Interviewer: The target is a DUF86 domain-containing protein from Pseudonocardiaceae.

Target sequence: MKRATPERLRDILEAANTAAQIRPSSRHEFDADLKAQLALTRLVEIIGEAANHVAPTVQQANSDVPWRAIIGMRHRITHGYFEMDLNALWQVLTVDLPEVLPRIEQILAEISAASAGHRADGRCAQEE

Starting binder: MLEYLKEEMKKMSESDRQVFAALVLQIEPEGKISEEDEDELNRIALKIMKGGLDKETLNKNIDRFFEILERNQ

Computed backbone of the complex, before any changes:
Amino acid sequence: MKRATPERLRDILEAANTAAQIRPSSRHEFDADLKAQLALTRLVEIIGEAANHVAPTVQQANSDVPWRAIIGMRHRITHGYFEMDLNALWQVLTVDLPEVLPRIEQILAEISAASAGHRADGRCAQEE
Amino acid sequence: MLEYLKEEMKKMSESDRQVFAALVLQIEPEGKISEEDEDELNRIALKIMKGGLDKETLNKNIDRFFEILERNQ
Repeated sequence: MKRATPERLRDILEAANTAAQIRPSSRHEFDADLKAQLALTRLVEIIGEAANHVAPTVQQANSDVPWRAIIGMRHRITHGYFEMDLNALWQVLTVDLPEVLPRIEQILAEISAASAGHRADGRCAQEE
Repeated sequence: MLEYLKEEMKKMSESDRQVFAALVLQIEPEGKISEEDEDELNRIALKIMKGGLDKETLNKNIDRFFEILERNQ
């Protein structure tokens, strides 16, 4: 069963939170931690894939979010199964994602509020 | 082989399991995996990487993860 846009936004937020929990606090520690590098790269890929499945209408209504950049982050980081651009990964984790996440949270809240109002207590059914 | 890897994944430390889940997903075949199966694999991987699952829940998610991988072999 395909997951709807709110679930996709939730996946983005959960993956980003997990990434923040796993990421070493300093660039020096990050450079020395292959396990963290691999897990963080996968989390960025999960974020991009979830963003790719956000409904086009939601993306268009929220064009202040750089959807194409989010969807394509993995291409900045990976150049094959065994090549990671650690500068790009660090930039995405410490700058790019933190800058966009508050807007993702807001979009999820707006969609959830609209869905609740639309379906609550059958009010839309009363008008039909 | 997948049965062996599944049982080993259940025994791993939480930090090793995070890396293992990431690596297994990178080895997917060039052949088509359904969008639904890929999405479910990613969701399960995220749960495992987040950590904090009790043993029963963790094992159920690992079982499901490998069930999907096996049918897409």

Every structure here, and every gain, loss or tie, is computed rather than measured.

Round one changes the binder's Gln26 to Leu, Asn42 to Tyr and Thr57 to Gln. What do the original residues touch?

Designer: Gln26 grazes target Tyr81, Asn42 hydrogen-bonds to target Arg42 and rests on target Ile46, and Thr57 has no steady partner. The variant is a poorer predicted binder, with no reliable placement. Tyrosine may be too bulky there, but the three effects cannot be separated.

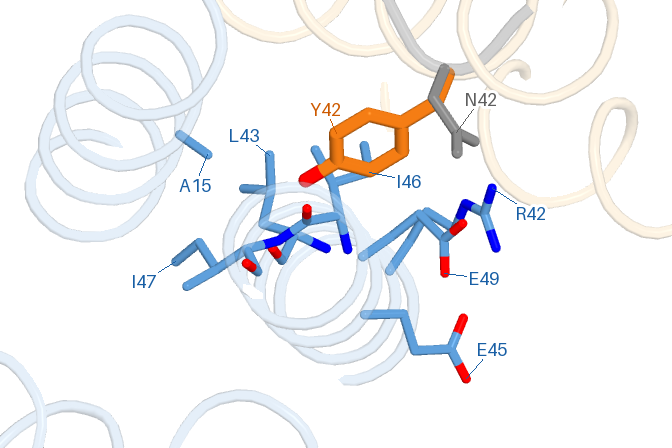
Asn42 to Tyr, overlaid on the parent's pose near target Arg42, Ile46 and Glu49, with the old side chain gray, the new one orange and target residues blue. These views use one predicted model apiece and draw its polar contacts as dashes; the description keeps to bonds found in a majority of the models.

Interviewer: Back on the starting design, what about Asp39 to Glu, Asn42 to Gln and Arg43 to Glu?

Designer: Asp39 forms salt bridges with target Arg3 and Arg8, Asn42 meets target Arg42 and Ile46, and Arg43 lies against the like-charged target Arg3. This too is a poorer predicted binder. Its pose is uncertain, though lengthening two well-placed polar side chains could spoil their geometry.

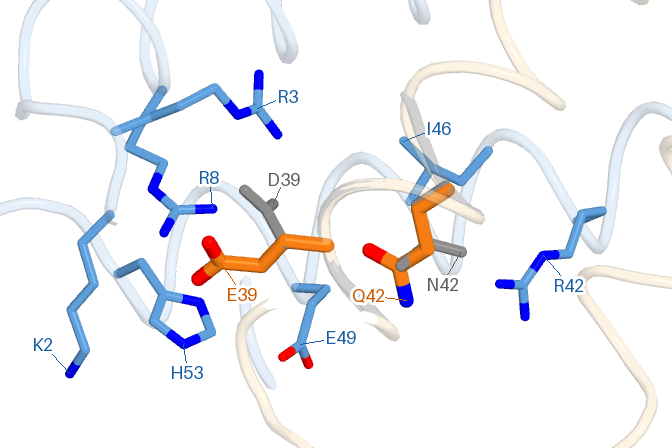
Asn42 to Gln and Asp39 to Glu, overlaid on the parent's pose near target Arg3, Arg8 and Arg42.

Interviewer: And Met9 to Ala, in the first helix?

Designer: Met9 has no lasting contact with the target. Predicted binding is about the same, and the variant's placement is unsure, so methionine stays.

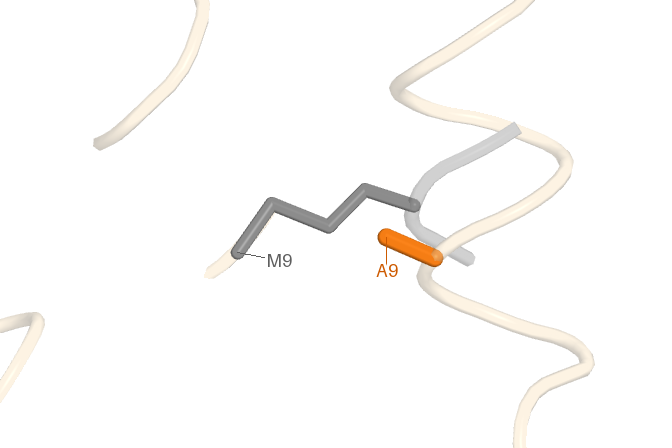
Met9 to Ala, with no target residue close enough to draw.

Interviewer: Round four changes Gln26 to Ile, where the second helix brushes target Tyr81.

Designer: That gives a poorer predicted binder without a dependable pose. So faint a contact doesn't explain the loss.

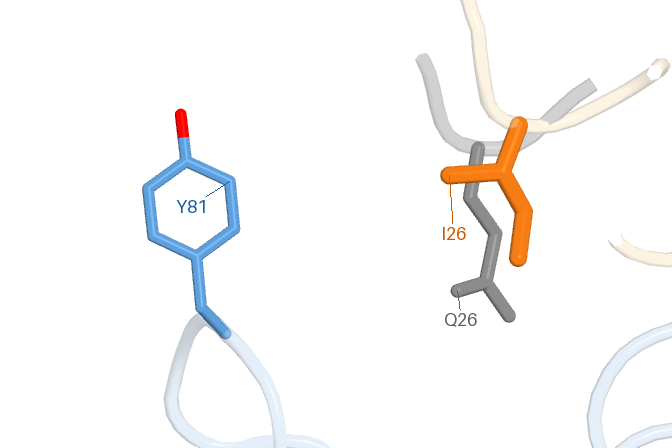
Gln26 to Ile, beside target Tyr81.

Interviewer: What about Glu38 to Tyr, in the third helix?

Designer: Glu38 sits near target Glu49, acid facing acid. The variant is a much better predicted binder and becomes the parent. Tyr38 hydrogen-bonds to target Arg42 and Glu45 and lies against Glu49. Elsewhere, binder Met49 reaches target Ala39, and binder Asp39 meets target His53 while nearing Glu49. Replacing a repulsion with packing and hydrogen bonds probably accounts for the gain.

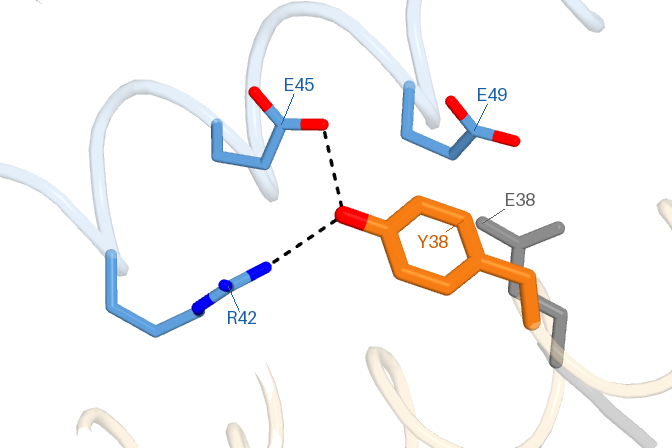
Glu38 to Tyr, with target Arg42, Glu45 and Glu49.

Interviewer: Next is Tyr38 to Ile, facing those same target residues, Arg42, Glu45 and Glu49.

Designer: It is a much poorer predicted binder and cannot be placed with confidence. Isoleucine's short side chain offers no hydrogen bonds, which suggests that merely lacking a negative charge is not enough.

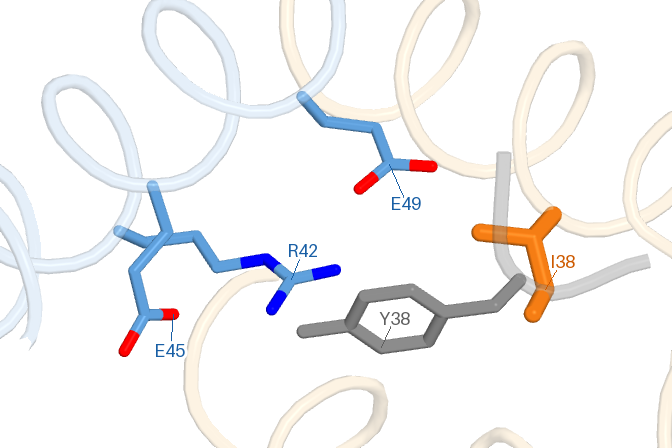
Tyr38 to Ile, with target Arg42, Glu45 and Glu49.

Interviewer: How does Asn42 to Val fare?

Designer: Asn42 still bonds to target Arg42 and touches target Ile46. Valine makes a far poorer predicted binder, with an unresolved pose. This edit isolates the position, and the likely cost is the lost amide, perhaps compounded by valine's poor fit in helices.

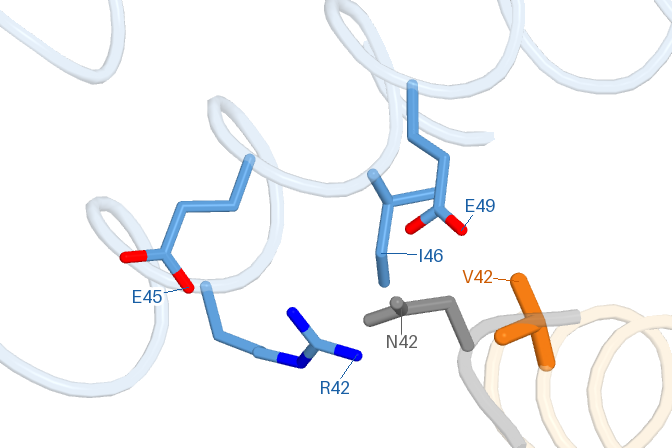
Asn42 to Val, near target Arg42, Ile46 and Glu49.

Interviewer: Round eight edits the second helix: Asp16 to His, Gln18 to Leu and Leu25 to Ile.

Designer: Asp16 pairs with target Lys35, Gln18 rests on target Ile22, and Leu25 holds target Arg42 through packing and a backbone hydrogen bond. The result is a much poorer predicted binder. Losing the salt bridge may contribute, but with three edits and no trustworthy pose, the cause stays open.

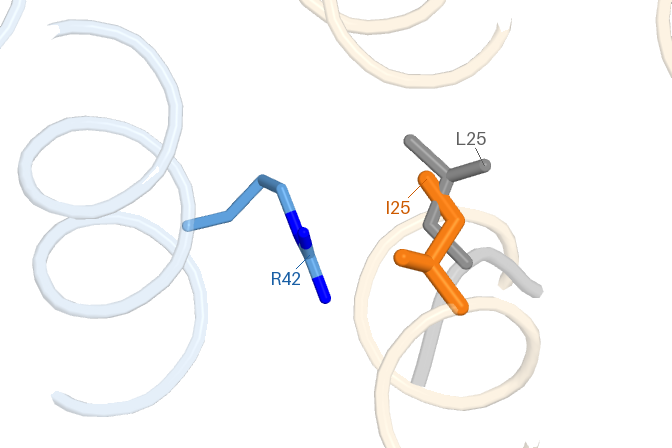
Leu25 to Ile, beside target Arg42.

Interviewer: And Leu25 to Met alone, at that contact with target Arg42?

Designer: This is a better predicted binder and the new parent. Met25 still lies against Arg42, although the backbone hydrogen bond drops out, as does binder Asp16's salt bridge. A flexible, unbranched side chain may fit more comfortably along the arginine.

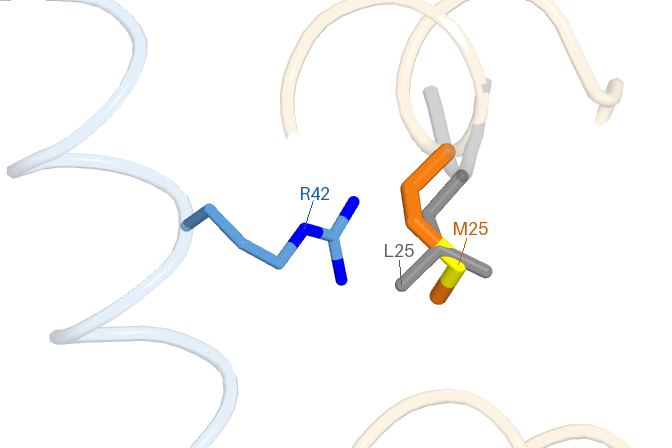
Leu25 to Met, beside target Arg42.

Interviewer: Round ten changes Tyr38 to Arg.

Designer: Tyr38 bonds to target Arg42 and Glu45 and presses against Glu45 and Glu49. Replacing it yields a much poorer predicted binder. Arg38 forms a salt bridge with target Glu49 but approaches the positive target Arg42, and binder Arg43 loses a salt bridge to target Glu7. In this setting, the new pairing apparently cannot repay those costs and the lost tyrosine contacts.

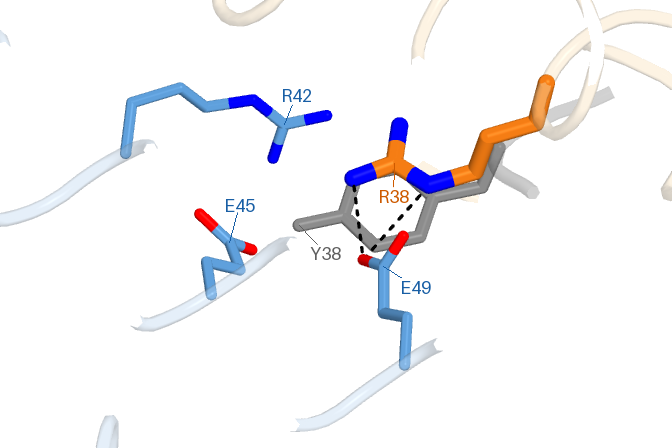
Tyr38 to Arg, with target Arg42, Glu45 and Glu49.

Interviewer: What if Tyr38 to Arg comes with Val19 to Ala and Leu46 to Ile?

Designer: Tyr38 starts with the same contacts, Val19 touches target Lys35, and Leu46 sits among target Asp11, Glu14, Ala15 and Ile46. Together the edits make a better predicted binder, and all three carry forward. Arg38 pairs with target Glu49 without crowding Arg42. Ala19 stays on target Lys35, which now also bonds to binder Ser15 and Asp16, and the new isoleucine keeps all of leucine's partners except Asp11. Since arginine alone does badly, one or both companions probably let the helices settle differently.

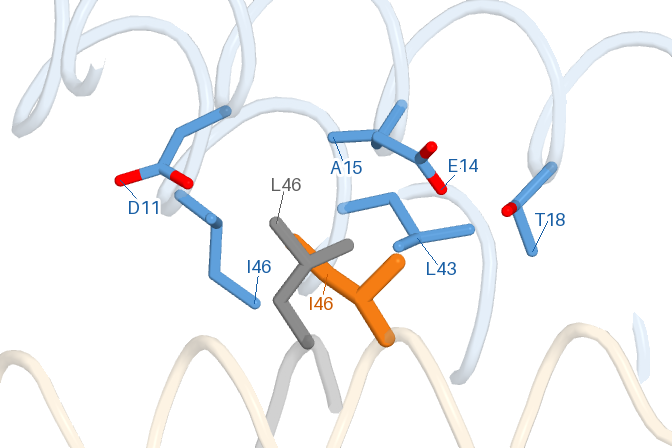
Binder Leu46 to Ile, among target Asp11, Glu14, Ala15 and Ile46.

Interviewer: Next come Ala22 to Asn, Glu35 to Gln and Arg43 to Glu.

Designer: Ala22 nestles against target Leu38 and Arg42, Glu35 touches target Met1, and Arg43 lies on target Arg3. The variant is a far poorer predicted binder. That is despite Asn22 bonding to the backbone of target Leu38, Gln35 to target Glu49 and His53, and Glu43 to target Arg3. Binder Ser15 and Gln18 lose their contacts, so the larger residue at 22 may displace the second helix, though no edit is isolated.

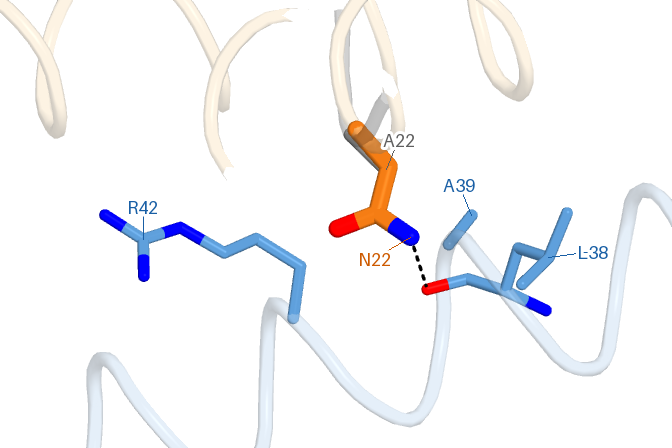
Ala22 to Asn, with target Leu38, Ala39 and Arg42.

Interviewer: What about Ala21 to Ile with Glu36 to Asp?

Designer: Ala21 has no regular partner, while Glu36 forms a salt bridge with target Lys2. The pair gives a better predicted binder, which becomes the parent. Asp36 touches target Met1 and hydrogen-bonds to the backbone of Met1 and Lys2, whereas Ile21 gains no steady contact. The shorter acid may suit the target's N-terminus, but isoleucine could also help within the binder.

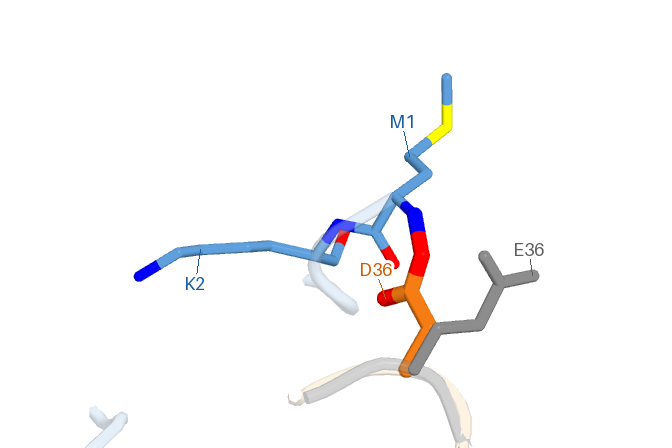
Glu36 to Asp, beside target Met1 and Lys2.

Interviewer: Round fourteen is Lys50 to Arg, where the binder's backbone bonds to target Gln21.

Designer: It is a comparable predicted binder, so the parent stands. Arg50 keeps that bond, which needs no particular side chain, and adds contact with target Thr18 to little apparent effect.

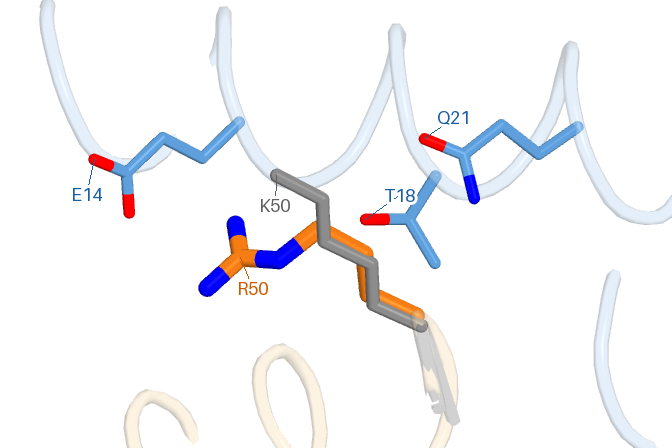
Lys50 to Arg, with target Glu14, Thr18 and Gln21.

Interviewer: And Met49 to Ile with Glu70 to Met?

Designer: Met49 lies against target Ala39, Arg42 and Leu43, while Glu70, in the fourth helix, has no stable target contact. Predicted binding is essentially unchanged, and neither edit is kept. Ile49 trades target Arg42 for Thr18, Met70 stays unengaged, and binder Ser15 and Gln18 lose their contacts. The patch seems to accept either hydrophobic side chain.

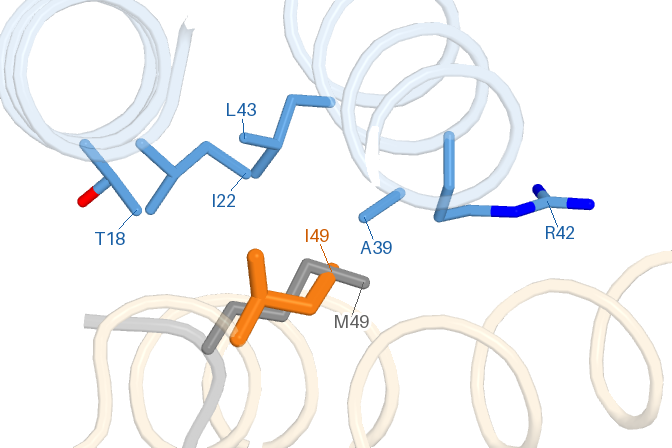
Met49 to Ile, among target Thr18, Ala39, Arg42 and Leu43.

Interviewer: What happens with Ala19 to Trp and Ala22 to Tyr?

Designer: Ala19 faces target Lys35, and Ala22 faces target Leu38 and Arg42. A much poorer predicted binder results. Trp19 keeps its partner and Tyr22 adds target Thr41 and Phe82, but binder Ser15, Leu23 and Met25 each lose an interaction. The big rings probably prop the second helix away from the target.

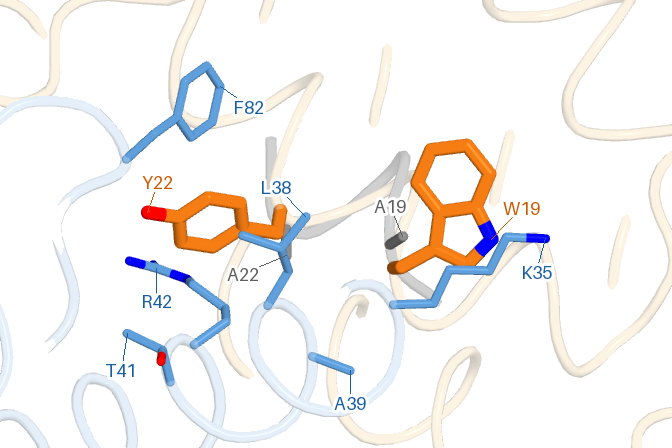
Ala22 to Tyr and Ala19 to Trp, near target Lys35, Leu38, Thr41, Arg42 and Phe82.

Interviewer: Round seventeen combines Glu35 to Asp, Asn42 to Leu and Arg43 to Gln.

Designer: In this parent, Glu35 bonds to target Lys2 and His53, Asn42 touches target Ile46 and bonds to Glu49, and Arg43 rests on target Arg3. The variant is a far poorer predicted binder with no convincing placement. Losing the asparagine is a plausible cause, given the valine result, but the other edits may share the blame.

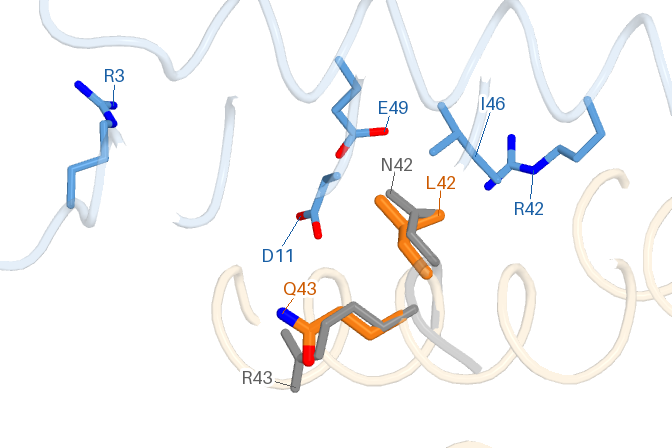
Asn42 to Leu and Arg43 to Gln, near target Arg3, Ile46 and Glu49.

Interviewer: What about Glu28 to Phe, Lys32 to Pro and Lys50 to Arg?

Designer: Glu28 and Lys32 are loop residues without steady target contacts, and Lys50 has its backbone bond to target Gln21. This is a better predicted binder, and the edits are kept. Arg50 retains that bond, touches target Thr18 and forms a salt bridge with Glu14, while binder Arg43 reaches target Asp11. Neither loop residue engages the target. As Arg50 alone is neutral, they may act indirectly, perhaps with proline stiffening the loop.

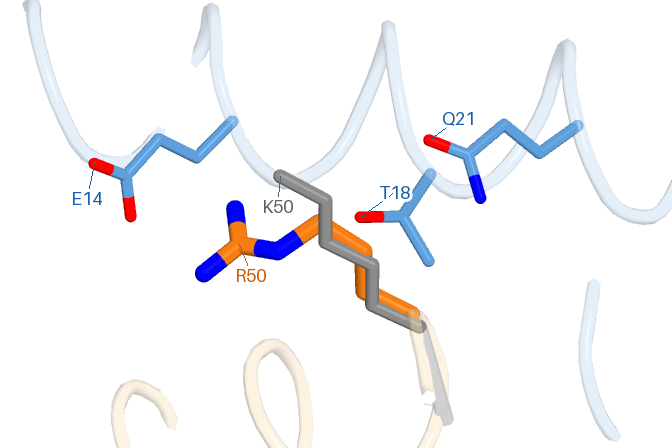
Lys50 to Arg, with target Glu14, Thr18 and Gln21.

Interviewer: Which design comes out best overall?

Designer: That one, a much better predicted binder than the start, with a confidently modelled interface: MLEYLKEEMKKMSESDRQAFIALVMQIFPEGPISEDDRDELNRIAIKIMRGGLDKETLNKNIDRFFEILERNQ

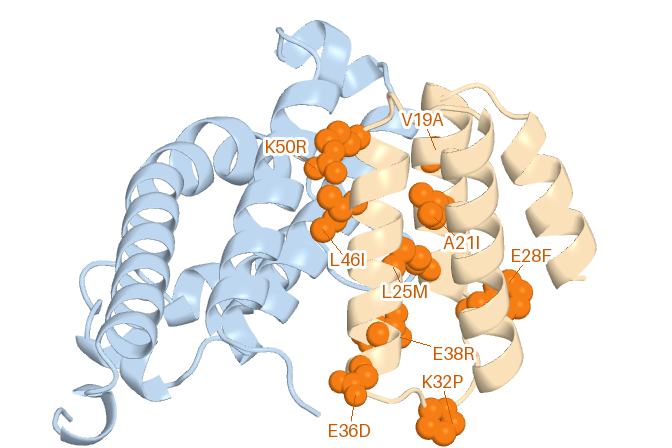
The final complex, with the target pale blue, the binder pale orange and side chains that differ from the start as orange spheres.

Interviewer: So what does this target want from a binder?

Designer: The predictions favor two helices lying close against it. On the binder's second helix, they favor small residues at 19 and 22, Ser15 and Asp16 as polar partners for target Lys35, and methionine at 25 along target Arg42.

On the third helix, they favor acids at 35, 36 and 39 for the target's His53, N-terminus and Arg8, asparagine at 42, and hydrophobic side chains at 46 and 49. Position 38 does well with a long hydrogen-bond donor: tyrosine, or arginine when accompanied by the edits at 19 and 46. Even then, arginine ends up near target Arg42 without its salt bridge. Arginine at 50 can reach target Glu14, though a gain appears only alongside the loop edits.

The predictions argue against glutamate or isoleucine at 38, isoleucine at 26, replacing Asn42 and, less certainly, adding bulk at 19 and 22, where new contacts come at the expense of their neighbors'.